# An antibody Fv against intraflagellar transport protein 25 homolog

The starting design is an antibody Fv, a heavy and a light variable domain, modelled against the strands and loops of intraflagellar transport protein 25 homolog. All structures and binding outcomes here are computed, and none comes from an experiment.

Target: MFDVALKSAGAQVVLATSSDANYPPENIIDGDQETFWASTGLFPQEFIVTFSSMMSLQRIEIACFNVKKISFQTSKETEPLNFEDVLEKELDATDNTLQQEEFPVNNKRATHLRVIIESGYDHFVSVHRLSINGNAIHG

Starting design: VH: QVQLVQSGAEVKKPGSSVKVSCKASGYTFENYIISWVRQAPGQGLEWIGGIWVAFGIINYNAKFQGRVTITVDKSTTTAYMELSSLRSEDTAVYFCARTPPLLTPNSKEVWGQGTTVTVSS VL: DIQMTQSPSSLSASVGDRVTITCKASQSIKKKLAWYQQKPGKAPKFLIYAASSLLSGVPDRFSGSGSGTDFTLTISSLQPEDFATYFCQQYYSARRTFGQGTKLEIK

The predicted pose of the binder on its target:
Amino acid sequence: MFDVALKSAGAQVVLATSSDANYPPENIIDGDQETFWASTGLFPQEFIVTFSSMMSLQRIEIACFNVKKISFQTSKETEPLNFEDVLEKELDATDNTLQQEEFPVNNKRATHLRVIIESGYDHFVSVHRLSINGNAIHG
Amino acid sequence: QVQLVQSGAEVKKPGSSVKVSCKASGYTFENYIISWVRQAPGQGLEWIGGIWVAFGIINYNAKFQGRVTITVDKSTTTAYMELSSLRSEDTAVYFCARTPPLLTPNSKEVWGQGTTVTVSS
Amino acid sequence: DIQMTQSPSSLSASVGDRVTITCKASQSIKKKLAWYQQKPGKAPKFLIYAASSLLSGVPDRFSGSGSGTDFTLTISSLQPEDFATYFCQQYYSARRTFGQGTKLEIK
């Protein structure tokens, strides 16, 4: 088991619906507790992470702020296309503190993860870390 | 490396104000929360307020709301705490502290050296 | 604001003793509780976050437990350097609050 979403493990953020030069979407997966991605537009906001190869996903962990409705989708294709739904949750509001959430997934095979933030508790959201416990397939 | 250096000790009269500075260095200033905490002689810790610098989100302990103002100057990486309408019970050591919003086992909370504020007539 | 109540306010113990300090929140804070150690004339030292997670470099004789409103700090075998004042702090809200402290003294 390792964090398959880390940039150092070969993962990349291949799409984000907004980008601020000071808070770019790559910060979601850099493994640095200090950095974050901040949205600059209206809902929905989303980003796509492409793994270095096909992975088996066991647990998704996210540290974020102002997120209300969030959903996760995966694709097994070479390109980030033909996503299928995995889960959808409404997160509790916090009193100006980070939301830290974890979601077990049942050995889900994927080459891409799409994270969709459908709504929030304020006009912006931030994502401070996405971590995914998993294994490489065909390794 | 990571340092918080506070301004020097102050002696104030009741009814006046004090503004304590906290100069930060060695890290990306806006990615952290800066908190202010005081400790009266022989007493426990009292959280005054804090600022999540990147978002400009300021929170105050209800006890101090209306008397305290927390500000930052990002260009000098300095945080300020101003307490007005001083009373003798405000005599304390005032600390600033830096905390990451996301805690991990390797997180480091860094404290300033403290600033003694004495309020006496 | 969320009130944090520590018990006891002071405690006498000997080197080698097992010590338990409790902290109670006025409302659920889930696991958003920190423990601090403070020695006279020094800034507080961060020991535990998330009720039970030790910071790197904290001896494993320290442990924390609890969720919701009731939390415990345990020192399994006291050492001479452990005599200090201990504070809990909730960070469930950004308007953080400390407990009143527990002074741990040598018997």

Residues marked heavy or light belong to the binder, and numbering runs sequentially along each chain instead of following an antibody scheme.

Heavy W52, A54, F55 and I57 cover a largely aromatic patch around target F36 and F65, while heavy P101 and L102 meet target L98. Heavy CDR1 and part of heavy CDR3 make hydrogen bonds along a polar edge formed by target Y23, Q33 and E34. Light CDR3 follows the target loop from D95 to T97.

Each step makes a change to the working design, the best one so far, and is judged against it.

## The hydrophobic centre and the light chain beside it

Step 1. Heavy L102 lies against target A63, L98, Q100 and R129. How does heavy L102W affect affinity for the target?

Prediction: Affinity falls sharply, and leucine stays. The variant has no reliable bound position from which to read contacts. The large indole ring probably needs more room than this site offers.

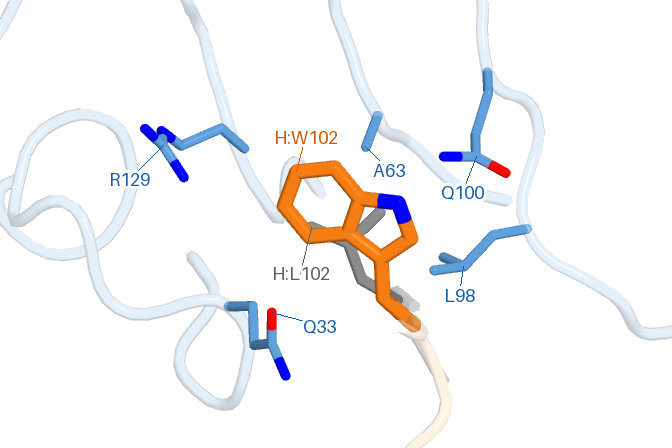
Heavy L102W with target Q33, A63, L98, Q100 and R129, showing the old side chain in gray, the new one in orange and the target residues in blue. Throughout, dashed lines are the polar contacts of just the one model drawn; a bond that most other predictions lack is treated as absent in the text.

Step 2. Light A94 touches target N96 and shares a backbone-to-backbone hydrogen bond with target D95. What is the effect of light A94S on binding?

Prediction: Negative. Alanine stays. Serine preserves both contacts and adds a hydrogen bond to the backbone of target D95, while heavy P100 comes to rest on target Q33. These gains do not explain the decline, though a hydroxyl may be costly to remove from water here.

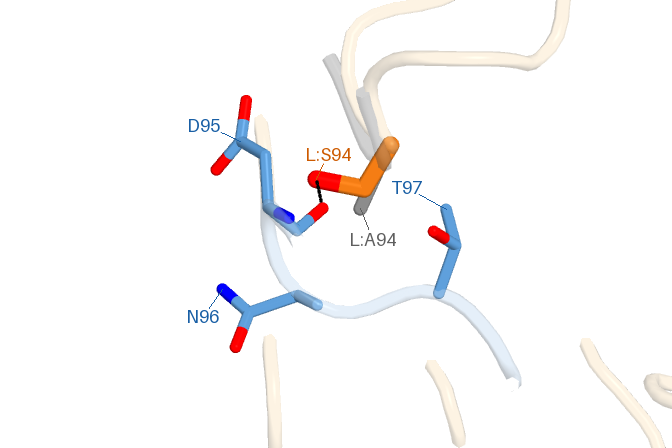
Light A94S with target D95, N96 and T97.

Step 3. Heavy L102I puts an isomer in place of the leucine touching target A63, L98, Q100 and R129. Is the variant a weaker or stronger partner?

Prediction: Much weaker, it appears, so the change is dropped. How this variant sits on the target is uncertain. Isoleucine matches leucine in size and hydrophobicity but branches nearer the backbone, which suggests that shape matters here.

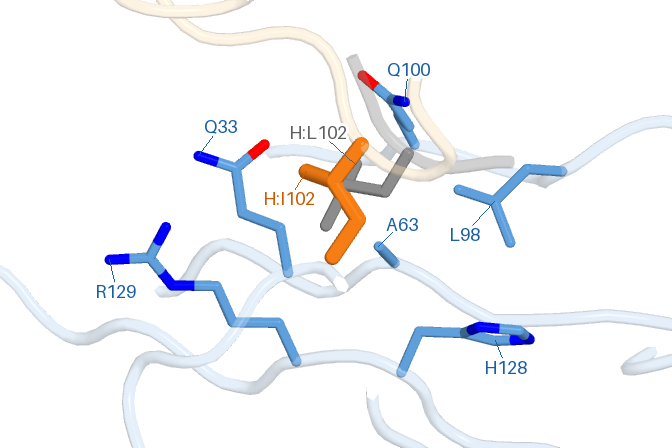
Heavy L102I with target Q33, A63, L98, Q100, H128 and R129.

Step 4. Heavy F55 nestles among target F36, F65 and F124. What does heavy F55K do to affinity?

Prediction: Affinity decreases greatly, and phenylalanine is retained. No dependable arrangement of the complex emerges. Lysine likely gives up the ring packing and brings a charge into a patch with little to offset it.

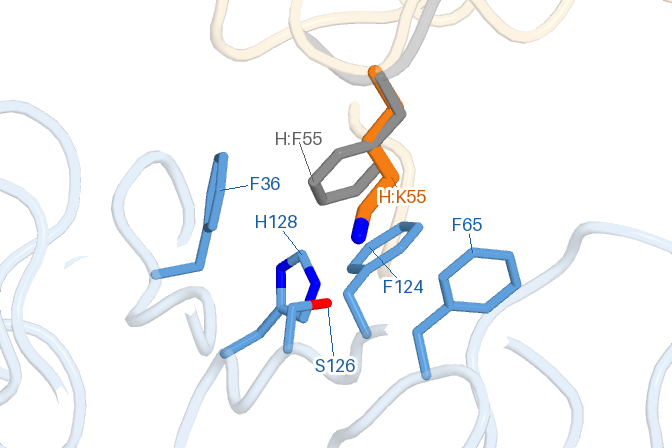
Heavy F55K, laid onto the earlier design's pose, with target F36, F65, F124, S126 and H128.

Step 5. Light K32 makes a hydrogen bond to target Q100. How does light K32Y affect binding?

Prediction: Positively. Light K32Y enters the working design. The tyrosine only grazes target Q100, and heavy L102 loses its contact with target R129, so the contacts offer no clear reason for the gain. Perhaps a neutral ring tolerates partial burial better than a charged lysine.

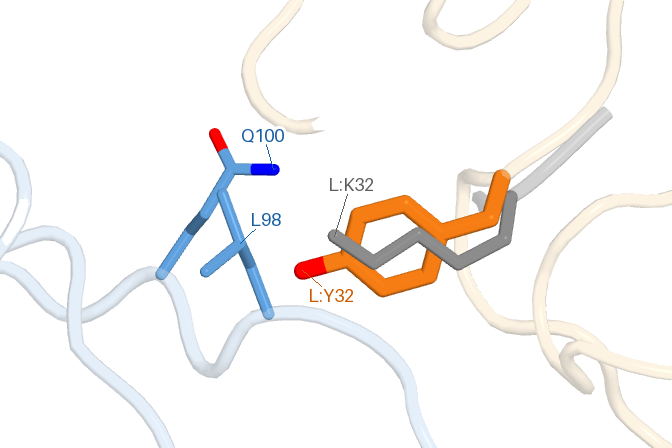
Light K32Y with target L98 and Q100.

Step 6. Heavy L102 now touches target Q33, A63, L98 and Q100. Does heavy L102T make a weaker or stronger partner?

Prediction: Far weaker, it seems, and the change is set aside. Threonine reaches only target L98, and heavy N31 stops resting on target E34. The shorter, more polar side chain probably leaves the site underfilled.

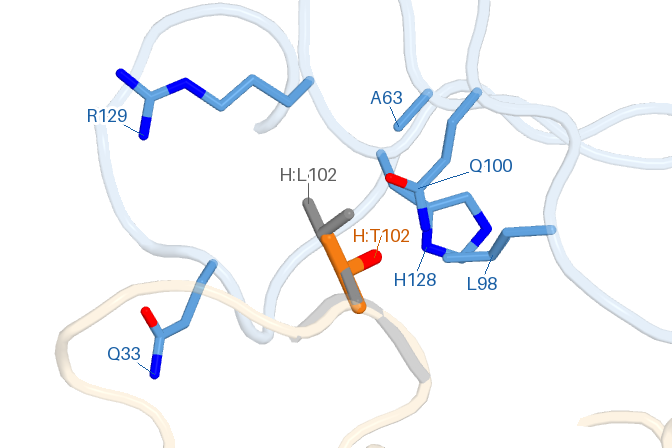
Heavy L102T with target Q33, A63, L98, Q100, H128 and R129.

## In and around the central patch

Step 7. Heavy I57 leans on target F65 and N96. How does affinity respond to heavy I57N?

Prediction: Affinity drops steeply, so isoleucine remains. Asparagine forms a hydrogen bond to target N96 but no longer covers target F65. The polar bond seems a poor trade for hydrophobic contact with that ring.

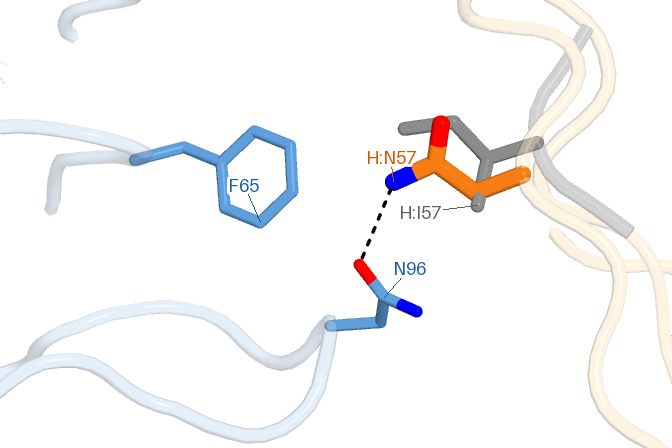
Heavy I57N with target F65 and N96.

Step 8. Heavy N31 sits against target E34 and hydrogen-bonds to its backbone. Briefly, what is the effect of heavy N31D on binding?

Prediction: Strongly negative. Asparagine stays. Aspartate still touches target E34, but the hydrogen bond is gone and the two negative charges lie close together. Heavy F55 also loses contact with target F65. Repulsion is the likely cause, since the side chain's shape hardly differs.

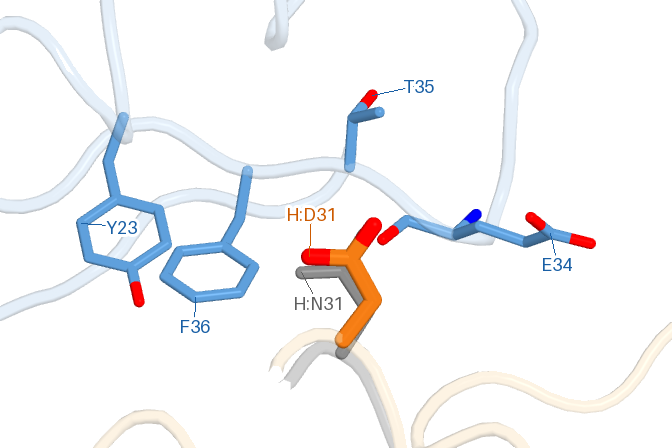
Heavy N31D with target Y23, E34, T35 and F36.

Step 9. Light Y91 only brushes target T97. Is the light Y91I variant a weaker or stronger partner?

Prediction: Apparently neither, and the working design keeps tyrosine. Isoleucine makes equally slight contact with target T97, which suggests that little depends on the ring at this position.

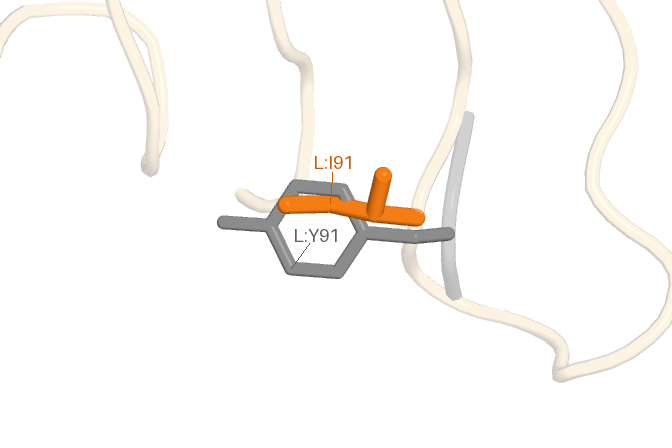
Light Y91I, with no target residue near enough to be drawn.

Step 10. Heavy L102F replaces the leucine lying among target Q33, A63, L98 and Q100. What happens to affinity?

Prediction: Affinity decreases greatly, and the change is discarded. The variant cannot be placed on the target with any certainty. Together with tryptophan, isoleucine and threonine, it suggests that the site selects for leucine's particular size and branching.

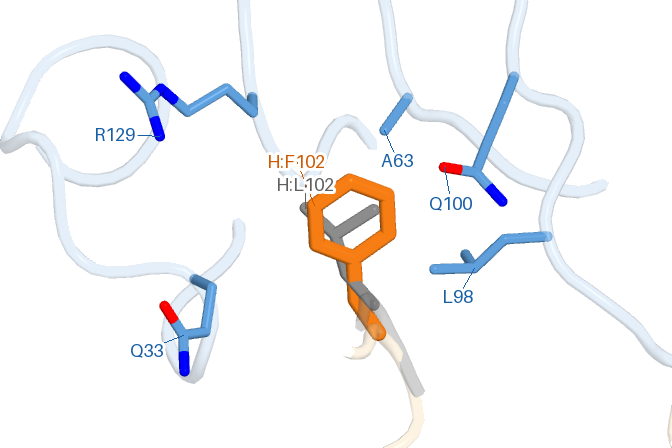
Heavy L102F with target Q33, A63, L98, Q100 and R129.

Step 11. Light A94 still pairs its backbone with that of target D95 and touches target N96. In brief, what effect does light A94H have on binding?

Prediction: Strongly negative. Alanine is kept. The modelled complex is too uncertain to assign contacts. With the backbones so close, there may be little room beyond a methyl group, which would fit histidine faring worse than serine.

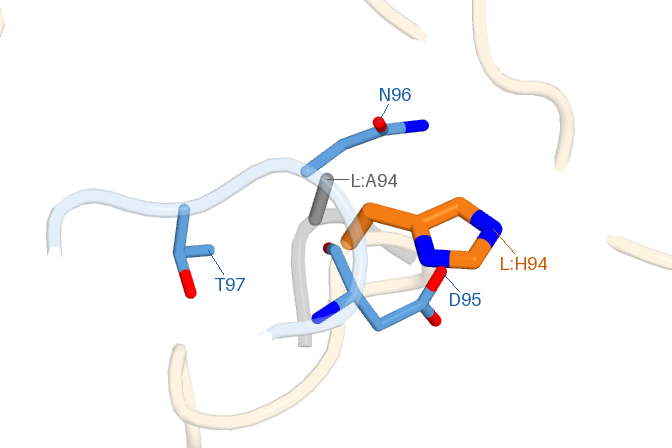
Light A94H, laid onto the earlier design's pose, with target D95, N96 and T97.

## The target loop from D32 to E34

Step 12. Heavy F29 has no consistent contact with the target. Does heavy F29K give a weaker or stronger partner?

Prediction: Stronger, it appears, and heavy F29K joins light K32Y in the working design. The lysine forms a salt bridge with target D32 and lies along target E34.

Nearby contacts shift too. Heavy N31 gains contact with target F36 and a hydrogen bond to target H128, which heavy F55 now also touches. Heavy N31 gives up its bond to the backbone of target E34, and heavy Y32 loses both its hydrogen bond and its packing with that residue. A positive charge beside an acidic loop plausibly explains the gain, though the rearrangement may contribute.

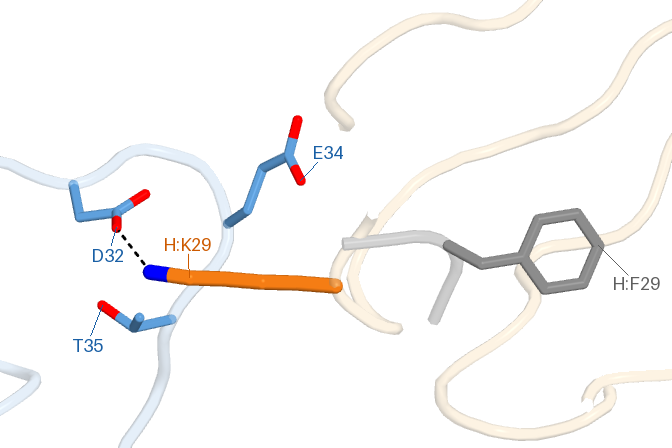
Heavy F29K, with the old binder laid onto the new pose, beside target D32, E34 and T35.

Step 13. Heavy S107 hydrogen-bonds to target Q33. How does heavy S107T affect affinity?

Prediction: There is no discernible effect, so serine stays. Threonine also bonds to target Q33, and its extra methyl group seems neither to help nor to obstruct.

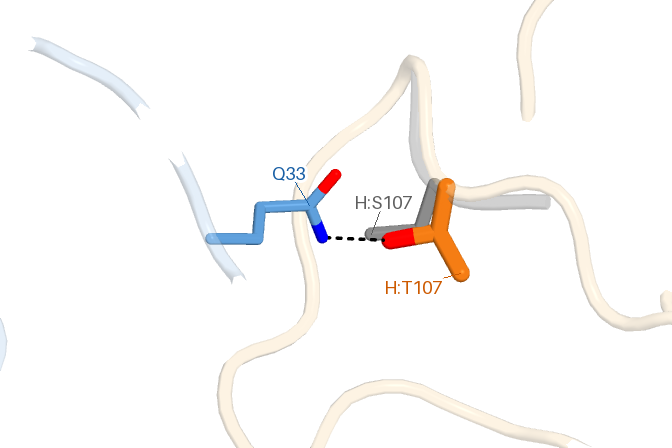
Heavy S107T with target Q33.

Step 14. Heavy L103 makes only glancing contact with target Q33. In short, what is the effect of heavy L103P on binding?

Prediction: Strongly negative. Leucine remains. Proline makes no lasting target contact, and the neighbouring heavy L102 loses a backbone hydrogen bond to target Q33 while gaining contact with target Q100. Proline restricts the backbone and lacks an amide hydrogen, so it probably disturbs the loop shape that supports that bond.

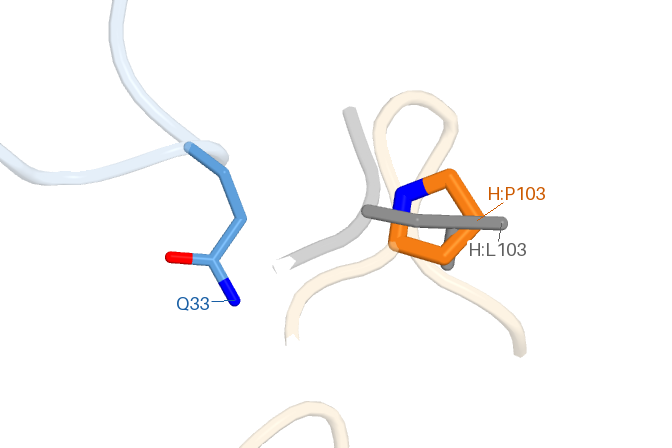
Heavy L103P with target Q33.

Step 15. Heavy L103Q replaces the same leucine at the fringe of target Q33. Is this variant a weaker or stronger partner?

Prediction: Neither, it seems, and the change is not carried forward. Glutamine just skims target Q33. Heavy L102 again gains contact with target Q100, but this time keeps its backbone bond. The contrast with proline suggests that backbone geometry matters more here than hydrophobicity.

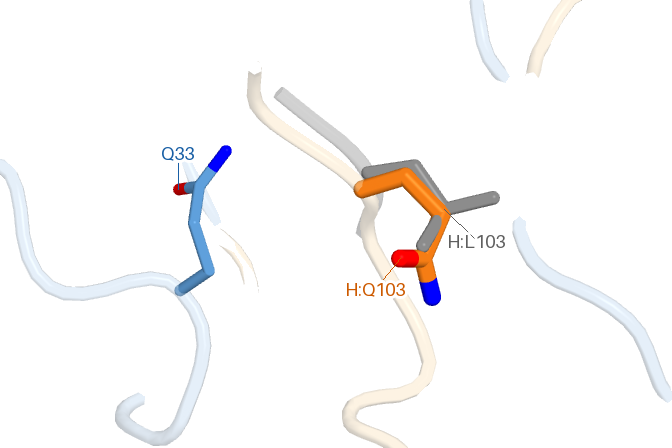
Heavy L103Q with target Q33.

Step 16. Heavy S107 still makes its hydrogen bond to target Q33. What does heavy S107K do to affinity?

Prediction: Affinity is about the same, and the working design stands. Lysine finds no stable contact with the target, so the serine's hydrogen bond appears dispensable.

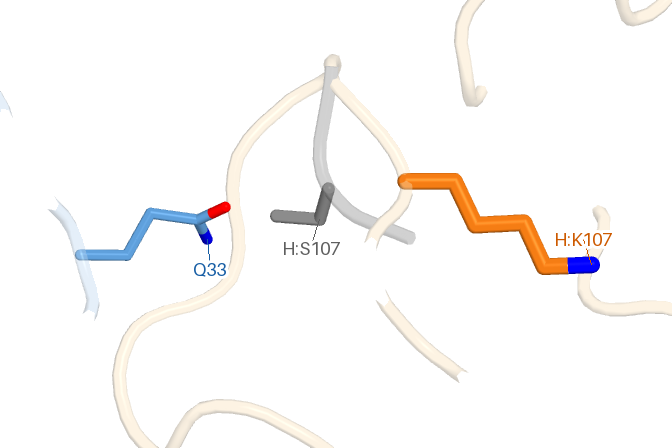
Heavy S107K with target Q33.

## The whole interface

The best design overall carries light K32Y + heavy F29K. It is predicted to bind far better than the starting design, and its interface, which also includes a salt bridge from heavy R98 to target E34, is modelled with confidence.

Final design: VH: QVQLVQSGAEVKKPGSSVKVSCKASGYTKENYIISWVRQAPGQGLEWIGGIWVAFGIINYNAKFQGRVTITVDKSTTTAYMELSSLRSEDTAVYFCARTPPLLTPNSKEVWGQGTTVTVSS VL: DIQMTQSPSSLSASVGDRVTITCKASQSIKKYLAWYQQKPGKAPKFLIYAASSLLSGVPDRFSGSGSGTDFTLTISSLQPEDFATYFCQQYYSARRTFGQGTKLEIK

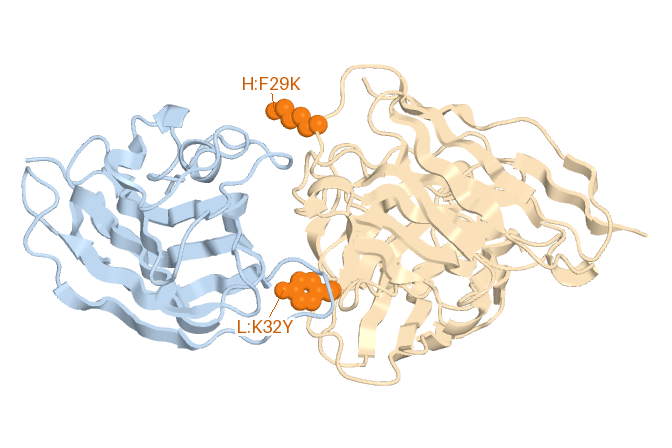
The whole final complex, with the target in pale blue, the binder in pale orange and the side chains of light K32Y + heavy F29K as orange spheres.

The predictions favor a closely fitted hydrophobic centre: leucine at heavy 102 against target A63 and L98, an aromatic ring at heavy 55 among the target's phenylalanines, and a nonpolar side chain at heavy 57 over target F65. Heavy W52 lies in the same area, though no step tests it.

Beside the acidic target D32 and E34, they favor a positive charge at heavy 29 and a neutral amide at heavy 31. On the light chain, they prefer tyrosine to lysine at 32 and a small alanine at 94, where the backbones meet. Light 91 and heavy 107 tolerate the replacements tried, and heavy 103 accepts glutamine.

They disfavor resizing or rebranching heavy 102, making heavy 55 or 57 polar, placing an acid at heavy 31, enlarging light 94 and putting proline at heavy 103. On this surface, shape and charge appear to be better guides to predicted binding than the gain or loss of a side-chain hydrogen bond.